The target was a pyridoxamine 5'-phosphate oxidase N-terminal domain-containing protein from the Terrabacteria group.

Target sequence: MPTKQGDVGLLQDPVAQQLLQSKSLAHLAYNWHDGTPRVVPMGFYWNGQEIVMATATDAPKTKVLKNGARVAVSIEHDASPPKILQIRGTVHTDTVEGLAPEYVANARRTMSEEDAQAFLAESARIYPRMTRIFIHPDWVGILDFETRLPSAVERAIERG

Starting minibinder: GRLFRFFFSRDGRFLRRFFKNNPRLFVLFIILFDFYWGEDITDEELRKFYRRRLGDNPEEEEEFVKLYRELENLFSNFDEFLRFLRR

Folding the sequences together gives this model.
């Protein structure tokens, strides 16, 4: 029996691992202090347990992305059929001197070596410190349209 | 200036070449979009952002403001901008 939608064990599914190791951006959903939802594209790094995002210590989003904040993440691959990983989780943060290792790892994964070197050299001059945003998953969903379908579609197939 | 003309040409090759040859500006735009994605930012805030990082040069500050406004108009979102630059 396939692992059910929502089960964090889905992080071990090959589709989830493919997306977590991909060059795709993550889309981070969070609430601002006025209660409005926000969604932003973010680079990320999967450390085997958590999604790590890095930003400047004075970035406005750090005012609300504090320990205990609830967030959602969507990562998708522009494939046919499409593959989608959705994660709900809880934030914890820390501050590091200089560039976060995950920021460096993401740049090297997503850029040529030459472009990454130039980008990281300039980043190091601009960032004396970074905030790392760790997202601990507690709900995971996968849509691959081959083995995992939206629940309503699966129910329709079961009836017919 | 010449930056303004390149961006108004709407030839994506010039934009990619420009940022590839200007990695400092690329990093600054990434940070700026990370800070202010989807938010209104005033021209004076853009001038201050530039000045803090690259020094006080009124002509360059005005060219930076114009560059930001043209990028803002050309791309519907930050994801599209990053994908454009990676190609």
């Amino acid at each position: 029996m396939p692992t059910k939608q929502g089960d964090v064990g889905l992080l071990q599914d090959p589709v989830a691992q493919q997306l977590l190791q991909s060059k795709s951006l993550a889309h981070l959903a969070y609430n601002w202090h006025d209660g409005t939802p926000r969604v932003v594209p973010m680079g990320f790094y999967w450390n085997g347990q958590e999604i790590v995002m890095a930003t400047a210590t004075d970035a406005p989003k750090t005012k609300v992305l504090k320990n205990g904040a609830r967030v959602a993440v969507s990562i998708e691959h522009d494939a046919s059929p499409p593959k989608i990983l959705q994660i709900r989780g809880t934030v914890h943060t820390d501050t590091v001197e200089g560039l976060a290792p995950e920021y460096v790892a993401n740049a090297r994964r997503t850029m040529s070596e030459e472009d990454a070197q130039a980008f990281l050299a300039e980043s190091a001059r601009i960032y004396p410190r970074m905030t790392r945003i760790f997202i601990h998953p507690d709900w995971v969903g996968i849509l691959d349209f081959e083995t995992r379908l939206p629940s309503a579609v699966e129910r329709a197939i079961e009836r017919g | 200036g010449r930056l303004f003309r390149f961006f108004f040409s709407r030839d994506g090759r010039f934009l990619r070449r420009f940022f590839k040859n200007n990695p400092r500006l690329f990093v600054l735009f990434i940070i700026l979009f990370d800070f202010y994605w989807g938010e209104d930012i005033t021209d004076e805030e853009l001038r201050k952002f530039y000045r803090r990082r690259l020094g006080d040069n009124p002509e360059e500050e005005e060219e930076f403001v114009k560059l930001y406004r043209e990028l803002e108009n050309l791309f519907s979102n930050f994801d599209e901008f990053l994908r454009f630059l990676r190609r």

No experiments stand behind the structures or binding outcomes below; all are predictions.

The first mutant changed the binder's P to Q at position 23 and L to V at 82. P23, in helix 2, had rested against the target's A118 and E122, and L82, in helix 5, against its L25. The mutant was predicted to be about as effective a binder as the start, which remained the working design. Q23 kept only A118, while V82 still reached L25, suggesting some tolerance at these sites.

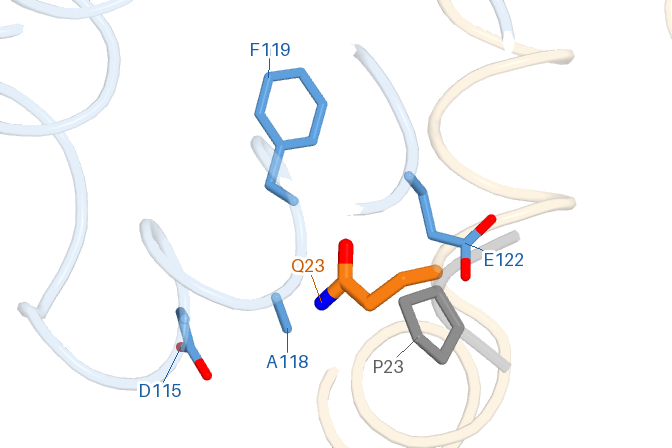
P to Q at binder position 23 near the target's A118 and E122, with the old side chain gray, the new one orange and target residues blue. Here and below, any dashes link polar atoms that lie close in one sampled model; the text counts only contacts that most of the models share.

The next replacements were I to M at position 31, F to Y at 33 and R to L at 86. I31 had lain against the target's I126 and Y127, F33 had no lasting contact, and R86 had met the target's T110. In predicted binding, the advantage went to the mutant by a wide margin, and it became the working design. M31 kept both partners, Y33 grazed the target's P41, and L86 settled against its L25. Flexible methionine may have fitted better than branched isoleucine, and leucine suited a nonpolar neighbor, but no replacement could be credited alone.

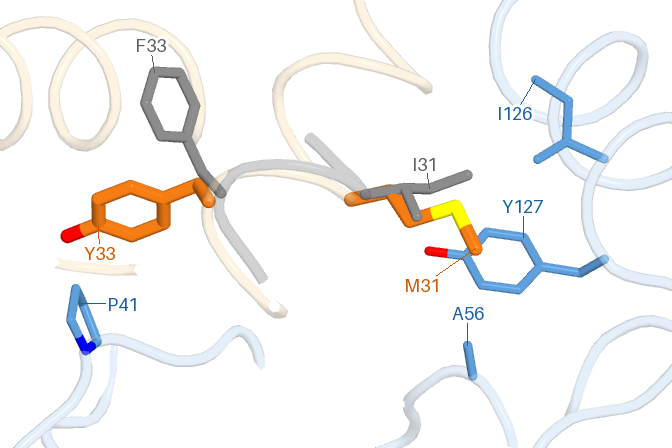
I to M at 31 and F to Y at 33, with the target's P41, I126 and Y127.

Helix 2 then received M to V at position 31 and F to M at 35. M31 had contacted the target's I126 and Y127, and F35 had covered its loop residues A56, D58, A59 and P60. Affinity was estimated to be far lower than that of the working design. V31 lost I126 and M35 lost P60, which the binder's Y36 picked up. The binder's K20 and P23 also lost packing. The smaller side chains probably left both patches underfilled.

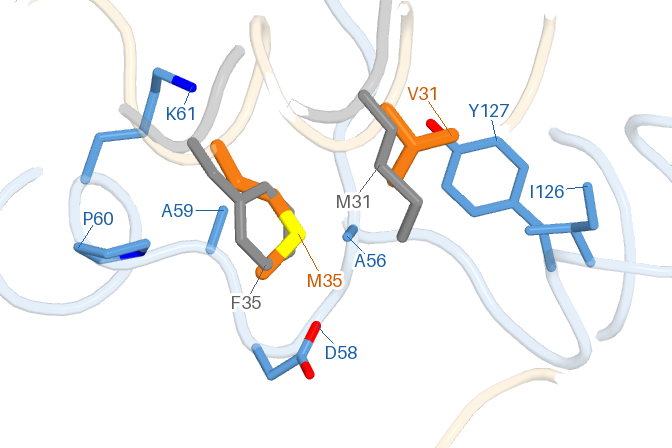
F to M at 35 and M to V at 31, with the target's A56, P60, I126 and Y127.

Another mutant combined M to W at position 31, D to V at 34 and W to L at 37. M31 had the same two partners, and loop residue W37 had leaned on the target's V40 and P41. D34 had hydrogen-bonded to the target's T55 and held its K61 through a backbone hydrogen bond and a salt bridge. This mutant was predicted to bind much more loosely and was dropped. Its placement was too uncertain to assign contacts, though valine could not have supplied aspartate's charge.

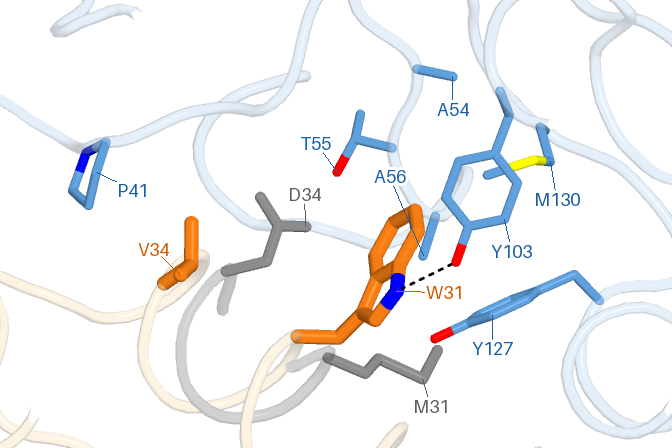
M to W at 31 and D to V at 34, with the target's T55, A56 and Y127.

M to W at position 31 was next paired with D to S at 34, again altering the residues that met the target's I126, Y127, T55 and K61. Where these replacements were made, predicted affinity fell steeply. No reliable binding arrangement emerged, even with the binder's W37 intact and a polar residue at 34. Tryptophan's bulk, the missing negative charge or both may have been responsible.

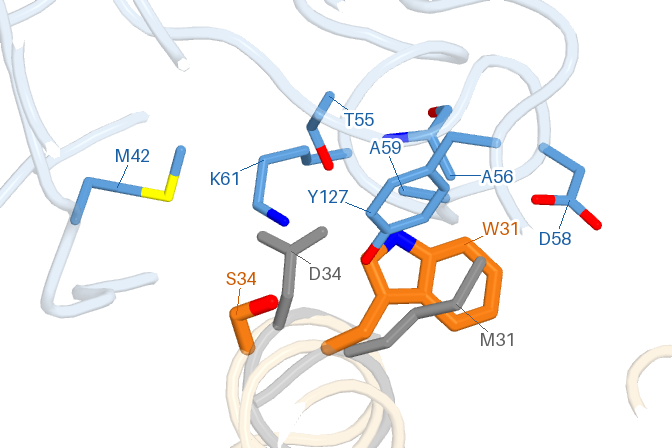
M to W at 31 and D to S at 34, with the target's T55, K61 and Y127.

The following mutant carried R to K at position 52, in helix 3, and L to M at 82. R52 had only brushed the target's D58, and L82 by now had no stable contact. According to the prediction, the pair made the binder better at holding the target, and both were carried forward. K52 formed a salt bridge with D58, and M82 reached the target's L25. Either the charge pairing or the nonpolar contact could have helped.

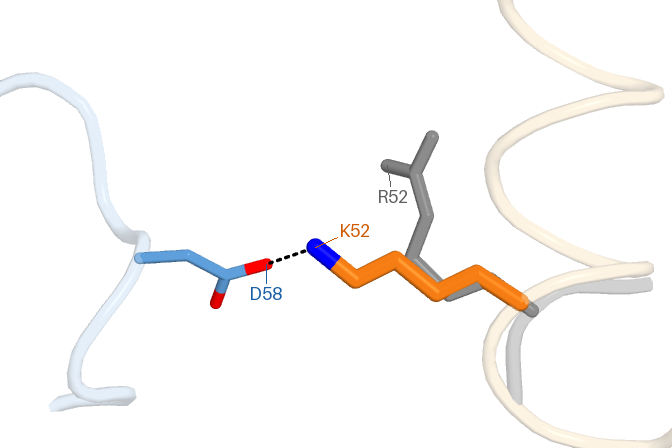
R to K at 52, with the target's D58.

Next came V to Q at position 27, Y to R at 36 and M to Y at 82. V27 had nestled among the target's F119, E122, S123 and I126, M82 had met its L25, and Y36 had no regular partner. The mutant was a far weaker binder than the working design in the prediction. Q27 kept all four neighbors and hydrogen-bonded to S123, Y82 kept L25, and R36 stayed unengaged. However, the binder's K20, P23 and R53 lost packing. A longer, polar residue between F119 and I126 may have cost more than its hydrogen bond repaid.

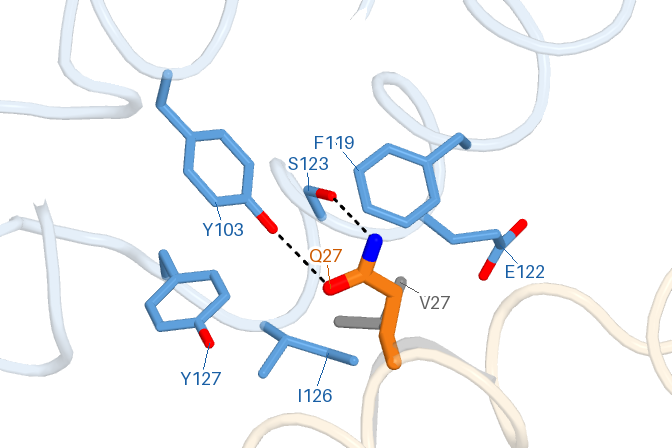
V to Q at 27, with the target's F119, E122, S123 and I126.

R to L at position 24 was tried with F to L at 35 and K to R at 52. R24 and K52 had formed salt bridges with the target's E122 and D58, respectively, and F35 had covered its loop from A56 to P60. On computed binding, the working design had the advantage. Both salt bridges vanished, and L35 reached only D58 and A59. These losses apparently outweighed the gains, which included L24 touching the target's I126.

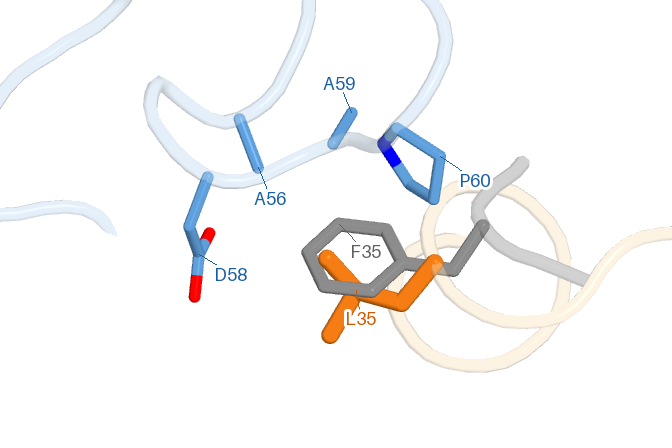
F to L at 35, with the target's A56, D58, A59 and P60.

A further mutant had P to M at position 23, W to G at 37 and D to E at 79. P23 had contacted the target's A118 and E122, W37 its V40 and P41, and D79, faintly, its L25, H27 and P41. The estimated affinity was lower than the working design's, so the mutant was set aside. M23 added the target's F119 and E79 hydrogen-bonded to H27, while G37 lost its contacts. These changes did not single out a cause.

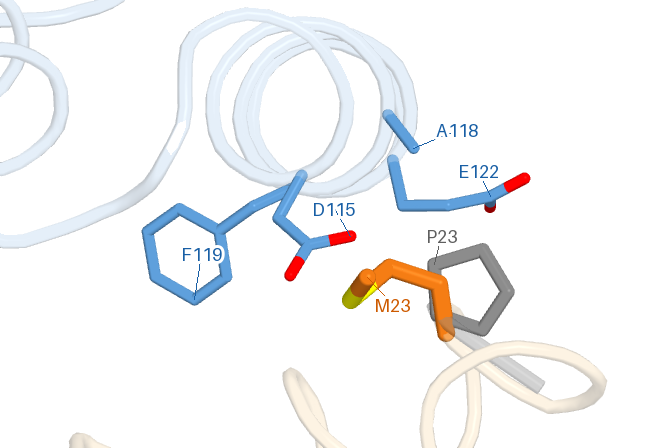
P to M at 23, with the target's A118, F119 and E122.

P to M at position 23 and W to G at 37, with the same former contacts, were then combined with G to R at 12, a helix 1 site without a target partner. This mutant was predicted to bind more tightly and became the working design. M23 again reached the target's F119, G37 skimmed V40 and P41, and the binder's D34 gained the target's M42. R12 made no lasting contact. Since the previous mutant shared M23 and G37, the difference lay in adding R12, keeping D79 or both, for reasons the contacts left unclear.

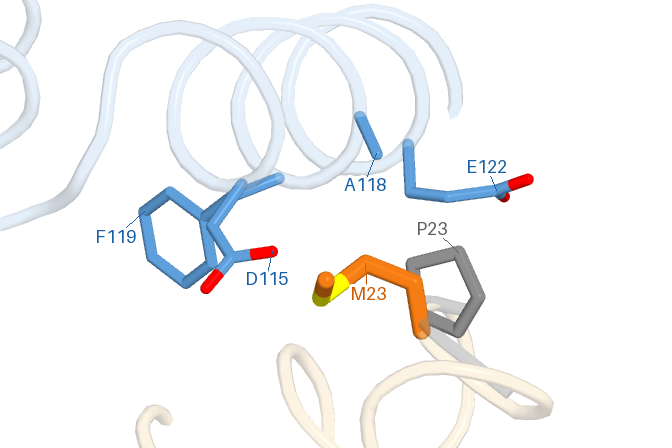
P to M at 23, with the target's D115, A118, F119 and E122.

The replacements I to L at position 41, E to Q at 63 and N to K at 73 involved loop and helix 4 residues with no steady hold on the target. Predicted affinity was roughly preserved, and the working design stayed. The new residues were equally unengaged, probably explaining the tie. Elsewhere, the binder's L86 gained the target's L25, and its D34 lost M42.

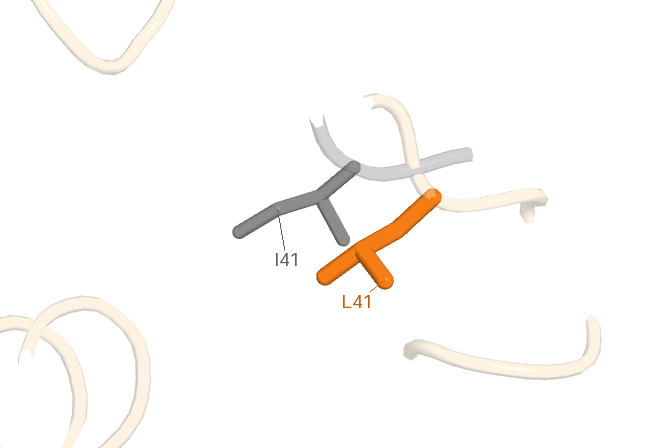
I to L at 41, with no target residue close enough to show.

L to K at position 3, D to T at 11 and E to A at 61 also changed residues lacking target partners, two in loops and one in helix 4. The prediction made this mutant worse at holding the target, and it was discarded. The new residues found no partners. The binder's D34 lost the target's M42, but that had also happened in the preceding tie, so contacts offered little explanation.

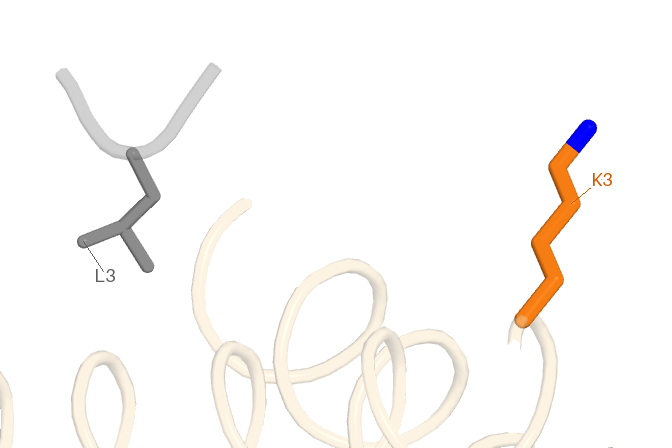
L to K at 3, with the old binder overlaid on the new pose and no target residue nearby.

Another mutant brought together V to P at position 27, F to Y at 35 and K to H at 52. V27 had sat among the target's F119, E122, S123 and I126, F35 on its A56 to P60 loop, and K52 beside its D58. It was modelled as a much weaker binder than the working design. The binder shifted, P27 lost I126, and Y35 hydrogen-bonded to D58 but lost A59 and P60. The salt bridges from binder positions 24 and 52 disappeared. Proline may have distorted helix 2, and mostly neutral histidine was probably a poor substitute for lysine.

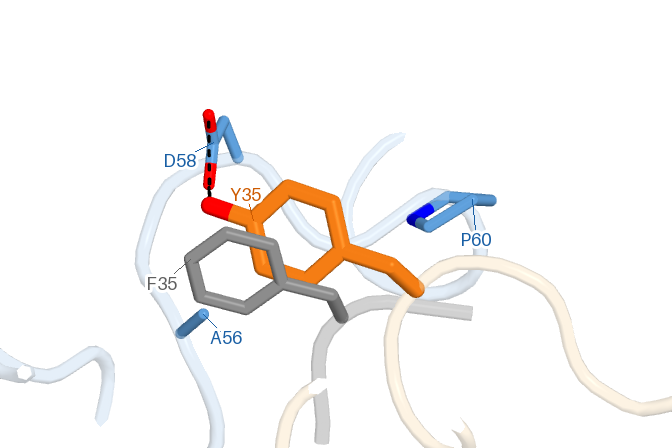
F to Y at 35 with the target's A56, D58 and P60, the old binder overlaid on the new pose.

K to N at position 20 was combined with M to L at 23 and E to L at 39. K20 had formed a salt bridge with the target's D115, M23 had touched its A118, F119 and E122, and E39 had grazed its R38. Predicted binding strongly favored the working design. N20 lost D115, L23 missed F119, and L39 still only grazed R38. The binder's R24 also stopped packing against E122. Shorter side chains and a lost charge probably loosened the grip on this target helix.

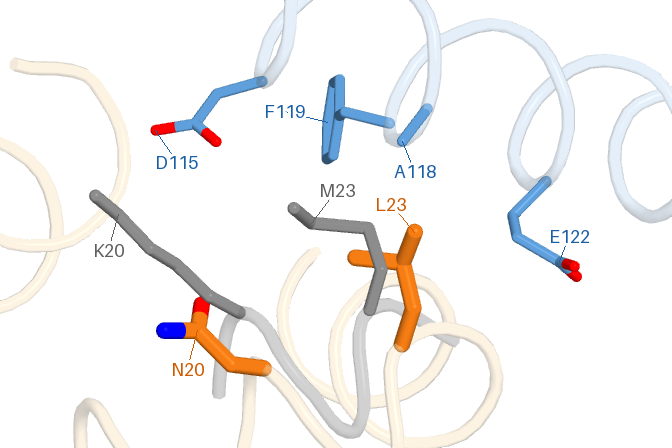
M to L at 23 and K to N at 20, with the target's D115, A118, F119 and E122.

L to K at position 3 and D to T at 11, both loop sites without target partners, were also tested on their own. Affinity was estimated to be lower than the working design's, so the replacement at 61 had not been needed for a decline. Neither new residue engaged the target, although the binder's I30 gained the target's F119 and its D34 lost M42. An effect on the binder's own fold was possible, but the contacts gave no clear reason.

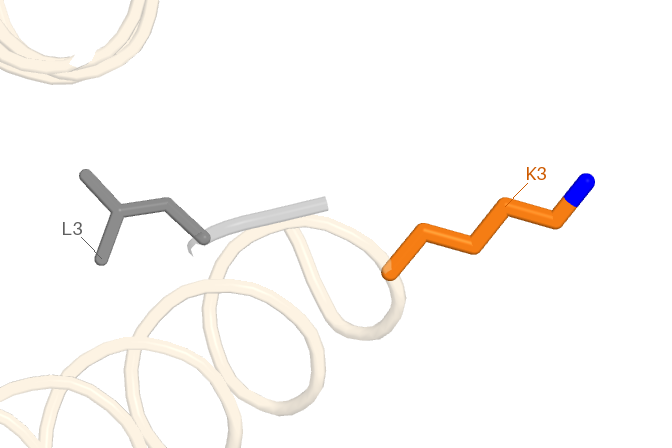
L to K at 3, shown with the old binder superimposed on the new pose and no target residue in range.

The best design overall was the tenth mutant, predicted to bind far better than the start, with a confidently modelled interface. It had accumulated the replacements giving R12, M23, M31, Y33, G37, K52, M82 and L86.

Final sequence: GRLFRFFFSRDRRFLRRFFKNNMRLFVLFIMLYDFYGGEDITDEELRKFYRKRLGDNPEEEEEFVKLYRELENLFSNFDEFMRFLLR

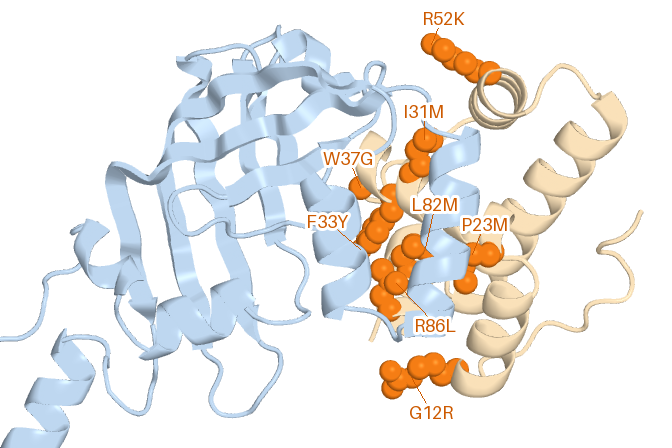
The final complex, with the target pale blue, the binder pale orange and side chains differing from the start as orange spheres.

For this target, the predictions favored a binder whose helix 2 carried most of the interface. Nonpolar M23, F26, V27, L28 and M31 covered the target's surface from A118 to Y127, aromatic F35 lay across its A56 to P60 loop, and Y33 met its P41. Acidic D34 engaged the target's T55 and K61. Basic residues answered the target's acids: K20 paired with D115, R24 with E122, and K52 and R53 with D58.

Although replacements were always tested in groups, the predictions argued against glutamine or proline at binder position 27, valine or tryptophan at 31, and methionine, leucine or tyrosine at 35. They also disfavored giving up those charge pairs, or changing the binder's L3 and D11 together. Mutants that gained a hydrogen bond while losing packing fared worse in the modelling.